# A nanobody against microsporidian RPABC1

A protein surface rich in lysine and glutamate poses an awkward chemical problem. Its charged groups are well solvated, and a binder that displaces their water must repay the cost through ion pairs, hydrogen bonds or nonpolar packing. The site examined here lay on microsporidian RPABC1, a subunit shared by DNA-directed RNA polymerases I, II and III. All structures and binding effects were computed, and none was measured.

Target sequence: MDNAWHTTHLCRETVIEMLQDRGYISNRTTKSLSLQEFMHEYSNALQDRSTIKMLVLHSKTNEQLVCHFFDEAKVGLKALKLTIEGILSQKIENVVLVCKEGLSPAGAKFVAEFKNVEVFKEKELLFNVTKHMLVPKHRILEYEEKCKLLECRRIKESQLPRMLITDRIARHFGAKRGDVFEIVRSSETAGESLYYRIVV

Starting nanobody: QLQLVESGGGLVQPGGSLRLSCEASGFSISVYFMGWYRQAPGKQRELVAFIRIFGNTNYADSVKGRFTISRDNAKNTVYLQMNSLRPEDTAIYYCAALSGGPLSTPDYWGKGTPVTVSS

Here is the predicted structure of the unmutated complex.
């Protein structure tokens, strides 16, 4: 009981931070809570994880995103179809799915048909990877910012250092191939330095 | 081979209309957001029209009310209807397919089709 509450709470808090880092506006469904507050406000969460669903709006684009938590250890095709088609019928095109252990093979094939559906296992969300003291601040450049960077430095994309799309930082921000991260590193001698990496 | 091929550009007088087409091959547009971008000489490429997977649209302020983006998934084609054209609309117009929203980097680009608005 306590382990299940702690695990669910940790995953929820990590997703809240992830959505904030992606530029989504916080609301009632993404309010950070202590474990005790979480158990009180979401008392049915262990019996029905759909109750901790998050619906958020992006601050700049007004895009909507739904984060849905599944009850099943391995999520099969039927449950995925029901959930994803239900979300898409509401014209919500950005979906984050949280699974305890993952998807069935048929489920994984189905999800792969969608470009804007992401899947995380609980073990990947037990802590926010970007909060490690050795990880510098990251953000994805908007397309116009990327173009200005390349033009100002007179470089091509192929000249940028690379980051794999499977990198946990890249996944935290929902990065796509071709996105460029701006990375701010602090140093005692230079103050802040800007580094850039392109997602491949 | 994955391609986006634009057509329908050309020379038109101010106040005139053009309809651009963008046909995709090698992939289905049904799972992409689609956009039209333009680049005038000496300027950065800018988004002018954006259409989501389910048909919701967004437009740059400079073209609102004059341009209409649409998609025909069955023909794997995206259109840009441009009405009341002005000289400042002169640019090369590019079709793009995106996995992300209108501020994200597109996944695929067309080669572009020039549009000139001149008397």
């Amino acid at each position: 009981m306590d382990n299940a509450w702690h695990t669910t709470h940790l995953c929820r808090e990590t997703v809240i931070e992830m959505l904030q880092d992606r530029g989504y506006i916080s609301n009632r469904t993404t309010k950070s809570l202590s474990l005790q507050e979480f158990m009180h406000e979401y008392s049915n969460a262990l019996q029905d994880r759909s109750t901790i669903k998050m619906l958020v709006l992006h601050s700049k684009t007004n895009e909507q995103l739904v984060c849905h938590f599944f009850d099943e250890a391995k999520v099969g095709l039927k449950a995925l179809k029901l959930t994803i088609e239900g979300i898409l019928s509401q014209k919500i095109e950005n979906v984050v799915l949280v699974c305890k252990e993952g998807l069935s093979p048929a489920g994984a094939k189905f999800v792969a048909e969608f470009k804007n559906v992401e899947v995380f296992k609980e073990k990947e969300l037990l802590f926010n990877v970007t909060k490690h003291m050795l990880v510098p601040k990251h953000r994805i450049l908007e397309y116009e910012e990327k173009c200005k960077l390349l033009e100002c430095r007179r470089i091509k994309e192929s000249q940028l250092p690379r980051m794999l799309i499977t990198d946990r930082i890249a996944r935290h921000f929902g990065a796509k191939r071709g996105d460029v991260f701006e990375i701010v590193r602090s140093s005692e001698t230079a103050g802040e330095s800007l580094y850039y990496r392109i997602v491949v | 081979q994955l391609q986006l091929v634009e057509s329908g550009g050309g020379l038109v007088q101010p106040g005139g209309s053009l309809r651009l087409s963008c046909e995709a091959s090698g992939f289905s547009i049904s799972v992409y957001f689609m956009g039209w971008y333009r680049q005038a000489p000496g300027k950065q490429r800018e988004l002018v029209a954006f259409i989501r997977i389910f048909g919701n649209t967004n437009y740059a302020d400079s073209v609102k009310g004059r341009f209409t983006i649409s998609r025909d998934n069955a023909k794997n084609t995206v259109y840009l209807q441009m009405n009341s054209l002005r000289p400042e609309d002169t640019a090369i117009y590019y079709c793009a397919a995106l996995s992300g929203g209108p501020l994200s980097t597109p996944d695929y680009w067309g080669k572009g089709t020039p549009v000139t608005v001149s008397s």

Numbering ran sequentially along each chain, without an antibody scheme. Initially, the binder's CDR2 loop met target Leu88, Lys91 and Glu93, while its CDR3 loop and framework gathered around target Tyr143. Each trial was compared with its parent, the best design up to that point.

Trial 1. With threonine in place of Val31 and leucine in place of Thr105, the binder was expected to bind far less tightly. In the parent, Val31 of CDR1 grazed target Glu113 and Lys115, and Thr105 of CDR3 lay against target Tyr143. The variant could not be placed reliably, which left the cause unclear, and it was dropped.

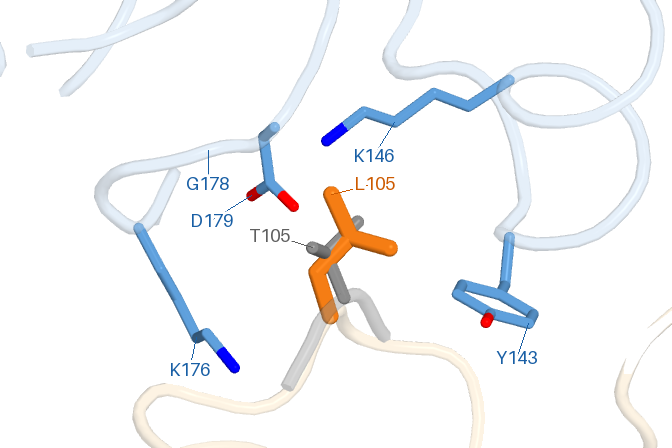
Leucine in place of Thr105, near target Tyr143 and Asp179, with the old side chain gray, the new one orange and target residues blue. In every panel, a dashed line is a polar contact in that particular model; the text follows the consensus of the predictions, so the two can differ.

Trial 2. With asparagine in place of both Val31 and Thr105, modelled binding fell far below the parent's. Again no dependable pose emerged, and the parent stood. Both trials removed two β-branched side chains, so that compact shape may have mattered at one or both positions.

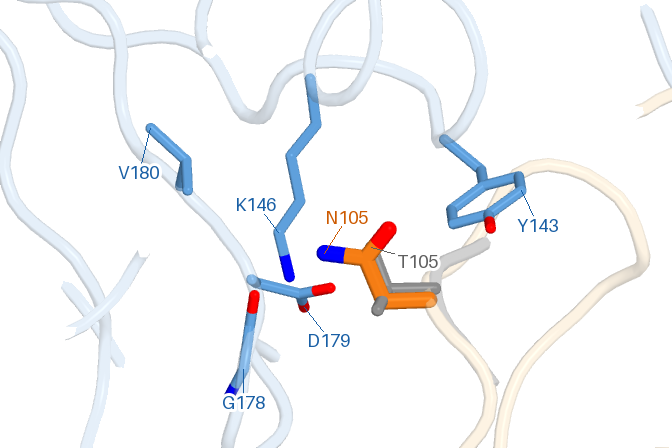
Asparagine in place of Thr105, laid onto the parent's pose near target Tyr143 and Asp179.

Trial 3. The variant with leucine in place of Ile53 and arginine in place of Gly100 was predicted to be the stronger binder. In CDR2, position 53 lost a backbone hydrogen bond to target Glu93. In CDR3, where glycine had only brushed target Asn116, arginine lay along target Lys176 and formed a salt bridge with target Asp179. That ion pair was a plausible but unisolated source of the gain, and both substitutions were carried forward.

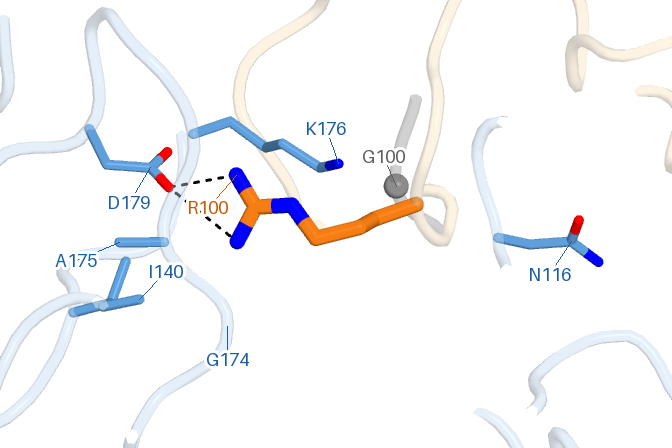
Arginine in place of Gly100, near target Asn116, Lys176 and Asp179.

Trial 4. Glycine in place of Phe54 and arginine in place of Leu103 made predicted binding far inferior to the parent's. Without its ring, CDR2 position 54 lost its packing against target Leu88 and Lys91. In CDR3, Arg103 paired with target Glu142 but approached the like charge of target Lys60. Lost packing and repulsion could both have contributed, and neither substitution was kept.

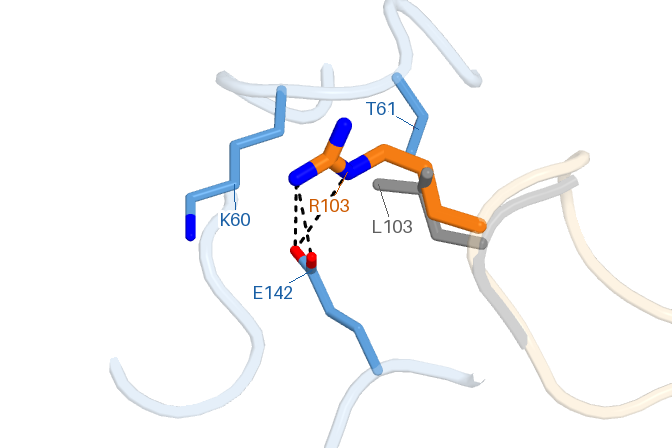
Arginine in place of Leu103, near target Lys60, Thr61 and Glu142.

Trial 5. With asparagine in place of Phe33, the binder was expected to bind more tightly. The CDR1 phenyl ring had rested on target Glu93, whereas the amide only skimmed target Glu63. The contacts did not explain the gain, although withdrawing a nonpolar ring from a carboxylate may have eased its solvation. This variant became the parent.

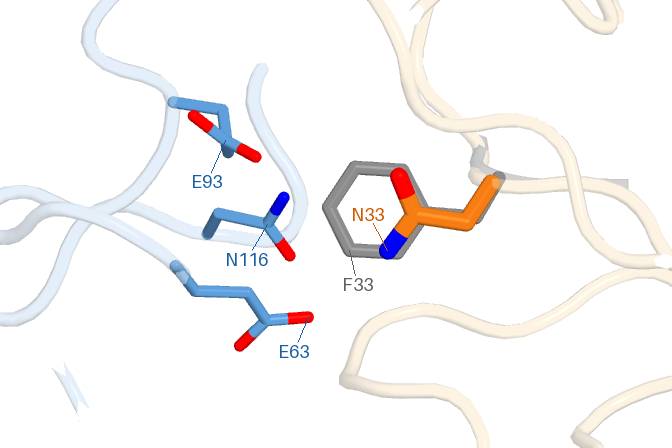
Asparagine in place of Phe33, near target Glu63 and Glu93.

Trial 6. Modelled binding moved downward with threonine in place of Asn33 and tyrosine in place of Ser104. Position 33 kept its marginal contact, and the new CDR3 ring spread across target Ile140, Leu141 and Glu142. However, binder Phe54 left target Leu88 and binder Pro102 left target Thr61, suggesting that the added bulk disturbed the fit. The parent was retained.

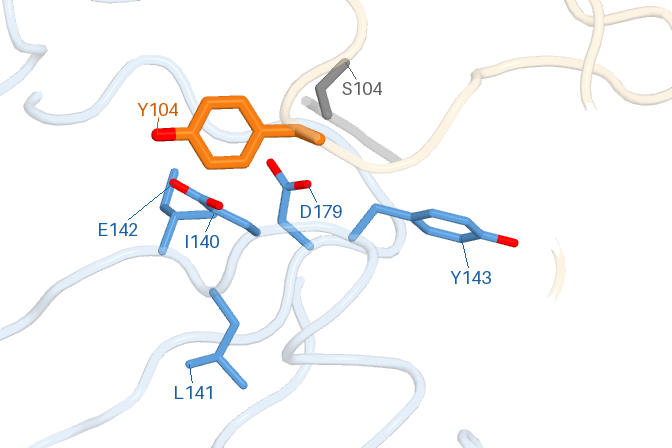
Tyrosine in place of Ser104, near target Ile140, Leu141 and Glu142.

Trial 7. The variant with phenylalanine in place of Tyr32 was computed to bind about as strongly as the parent. Either CDR1 ring leaned on target Lys115, so the hydroxyl apparently contributed little. Tyrosine stayed.

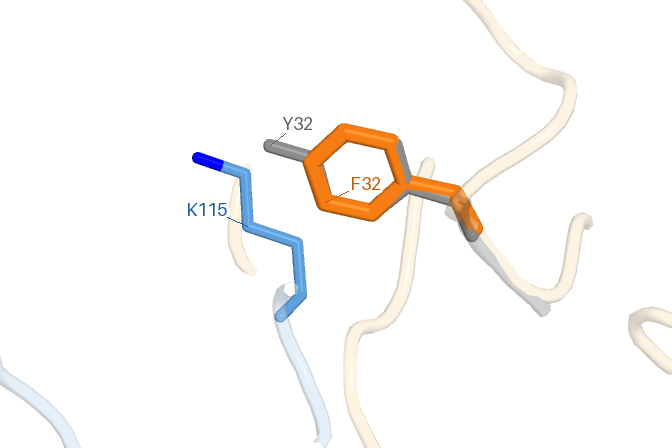
Phenylalanine in place of Tyr32, beside target Lys115.

Trial 8. Serine in place of Phe54 left predicted binding inferior to the parent's. Serine still touched target Lys91 and Glu93 and added hydrogen bonds to the latter, but it did not reach target Leu88. Polar bonds, formed in competition with water, seemed a poor exchange for the ring's packing, and the substitution was discarded.

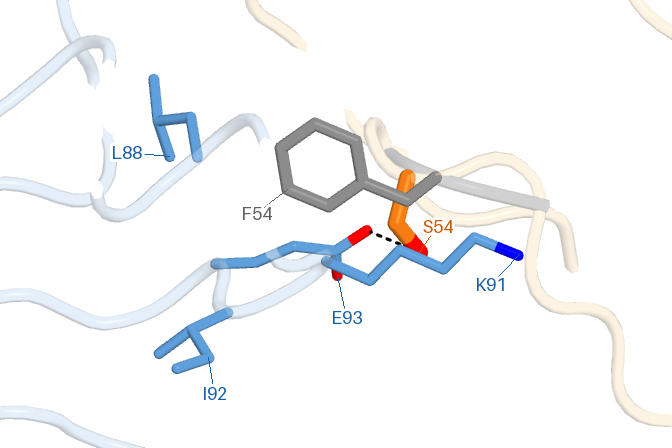
Serine in place of Phe54, near target Leu88, Lys91 and Glu93.

Trial 9. With methionine in place of Gly101 and tyrosine in place of Leu103, the binder was expected to bind less tightly. CDR3 position 101 traded a backbone hydrogen bond to target Glu63 for packing against target His58, while Tyr103 preserved the leucine's contacts. Salt bridges formed elsewhere, but binder Phe54 lost target Leu88. The loop may have needed glycine's flexibility, and the parent remained.

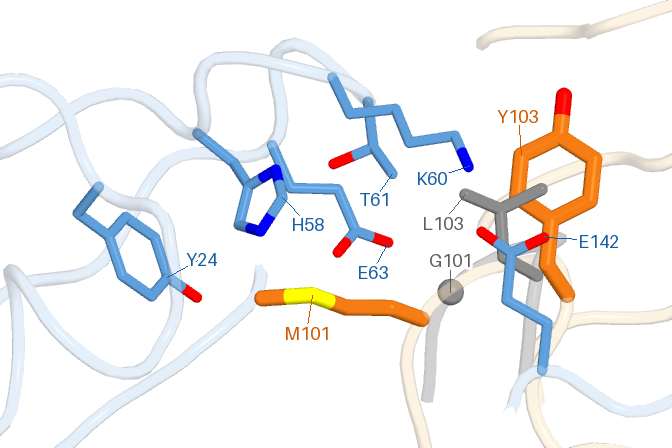
Methionine in place of Gly101 and tyrosine in place of Leu103, near target His58, Lys60, Glu63 and Glu142.

Trial 10. In the model, binding declined with arginine in place of Leu53 and leucine in place of Phe54. Position 53 exchanged packing against target Glu93 for glancing contacts. Leu54 held only target Lys91, giving up Leu88 and Glu93, which suggested that nonpolar character alone could not replace the ring. Neither substitution was kept.

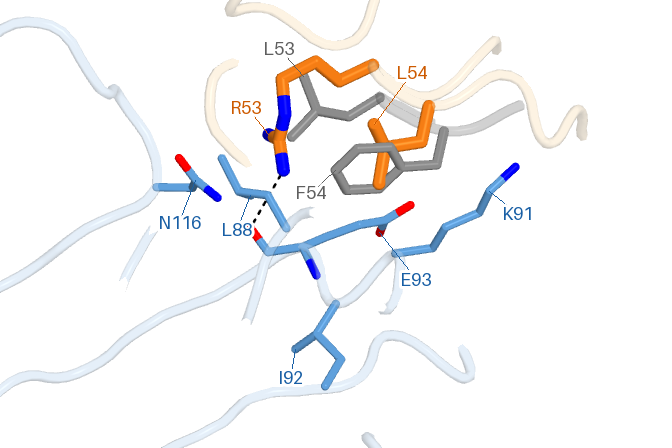
Arginine in place of Leu53 and leucine in place of Phe54, near target Leu88, Lys91 and Glu93.

Trial 11. The variant with isoleucine in place of Pro102 and tyrosine in place of Leu103 was predicted to bind more strongly than the parent. Both CDR3 positions kept their target partners: Thr61 for the first, and Lys60, Glu142 and the Tyr143 backbone for the second. Binder Gly101 lost its hydrogen bond, but binder Gln44 gained packing against target Lys148, and binder Arg52 a salt bridge to target Glu93. Since Tyr103 had also appeared in trial 9, the different outcome probably arose from its companion substitution. Ile102 and Tyr103 were carried forward.

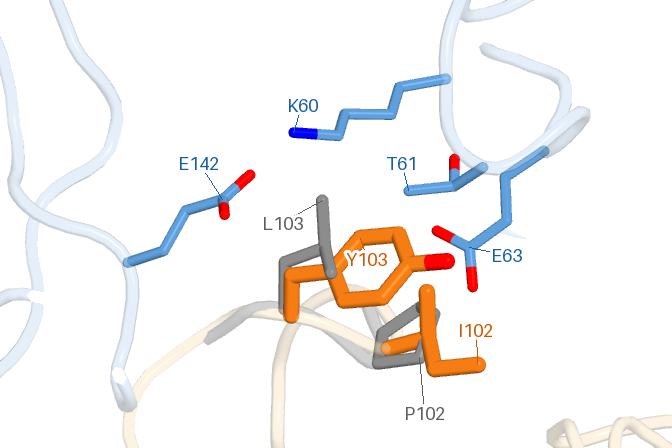
Isoleucine in place of Pro102 and tyrosine in place of Leu103, near target Lys60, Thr61 and Glu142.

Trial 12. Histidine in place of Ser99 made computed binding poorer than the parent's. The CDR3 serine had scarcely reached target Lys115 and Lys176, whereas histidine pressed against both and made a backbone hydrogen bond to target Asn116. These added contacts did not account for the decline. Serine stayed.

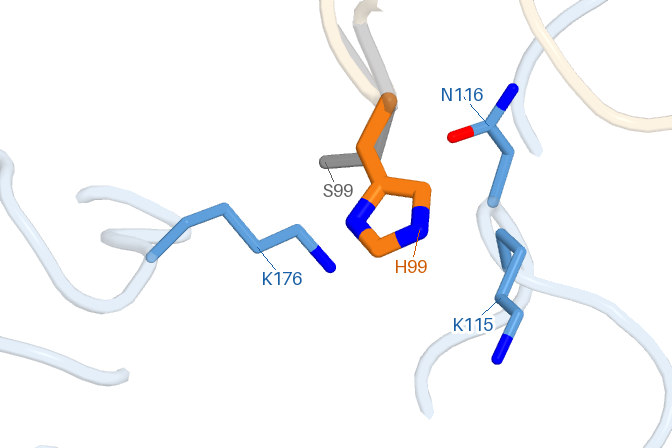
Histidine in place of Ser99, near target Lys115, Asn116 and Lys176.

Trial 13. With tyrosine in place of Phe54 and aspartate in place of Ser99, the binder was expected to bind far less tightly. Tyr54 lost contact with target Leu88, while Asp99 met target Lys115 and paired with target Lys176. Desolvating either the hydroxyl or the carboxylate may have been costly, and the variant was dropped.

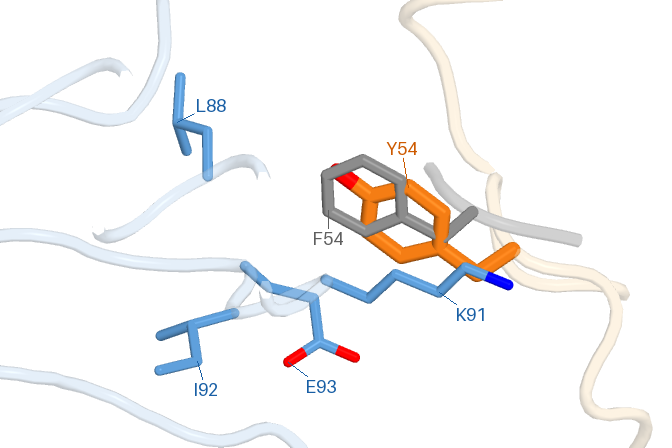
Tyrosine in place of Phe54, near target Leu88, Lys91 and Glu93.

Trial 14. Modelled binding fell with threonine in place of Arg52 and arginine in place of Tyr103. In CDR2, Arg52 had engaged the target through the Asn62 backbone, packing against Glu63 and a salt bridge with Glu93; threonine made no lasting contact. Arg103 kept the backbone hydrogen bond to target Tyr143 but no longer rested on target Lys60. Either loss could have been responsible, and the parent stood.

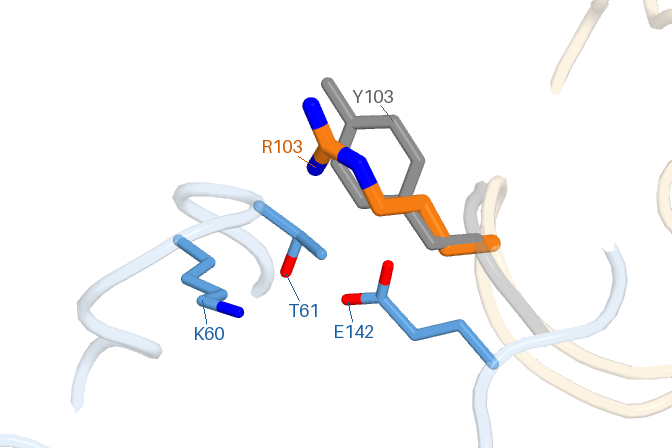
Arginine in place of Tyr103, near target Lys60, Thr61 and Glu142.

Trial 15. The variant with isoleucine in place of Val31 and glutamate in place of Phe54 was predicted to be much the weaker binder. In the parent, Val31 lay against target Lys115 and Phe54 against target Leu88, Lys91 and Glu93. The variant had no reliable pose, so repulsion between the new carboxylate and target Glu93 remained a conjecture. It was not kept.

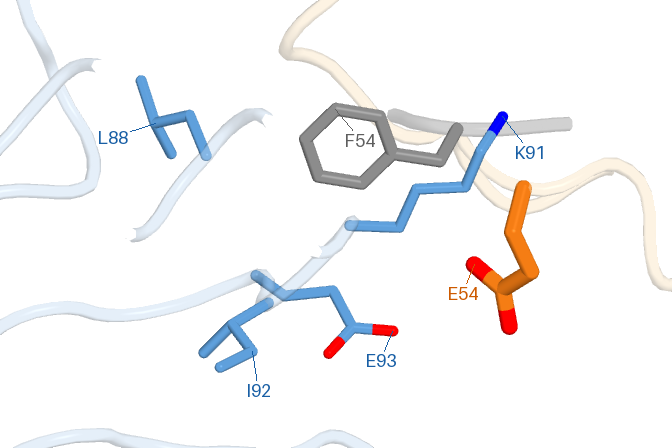
Glutamate in place of Phe54, with target Leu88, Lys91 and Glu93.

The best design was that of trial 11, carrying Asn33, Leu53, Arg100, Ile102 and Tyr103. It was predicted to bind far better than the start, and its interface was modelled with moderate confidence.

Final nanobody: QLQLVESGGGLVQPGGSLRLSCEASGFSISVYNMGWYRQAPGKQRELVAFIRLFGNTNYADSVKGRFTISRDNAKNTVYLQMNSLRPEDTAIYYCAALSRGIYSTPDYWGKGTPVTVSS

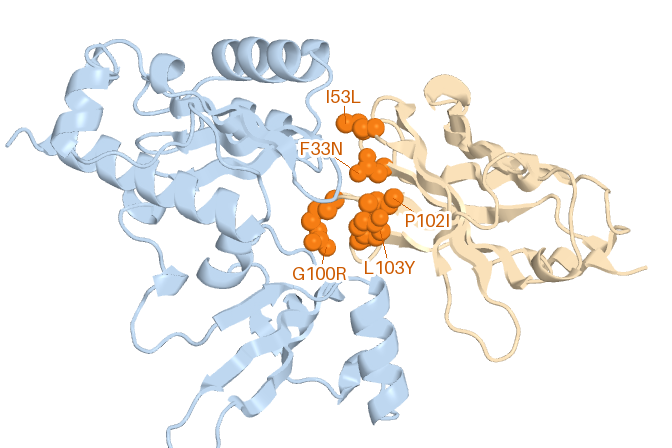
The whole final complex, with the target pale blue, the binder pale orange and side chains that differ from the start as orange spheres.

For this target, the predictions favored phenylalanine at binder position 54, spanning target Leu88, Lys91 and Glu93; every variant that replaced it fared worse. They favored designs with arginines at positions 52 and 100, facing target Glu93 and Asp179, asparagine over phenylalanine at 33, and isoleucine with tyrosine at 102 and 103. The best design also kept binder Tyr37, Thr105, Pro106 and Trp109 around target Tyr143, and binder Val31 and an aromatic ring at 32 against target Lys115. The predictions disfavored histidine at binder position 99 and, though only in paired substitutions, aspartate at 99, arginine at 53 or 103, added bulk at 101 or 104, and changes at 31 and 105. New contacts did not improve predicted binding in any variant that lost its hold on target Leu88.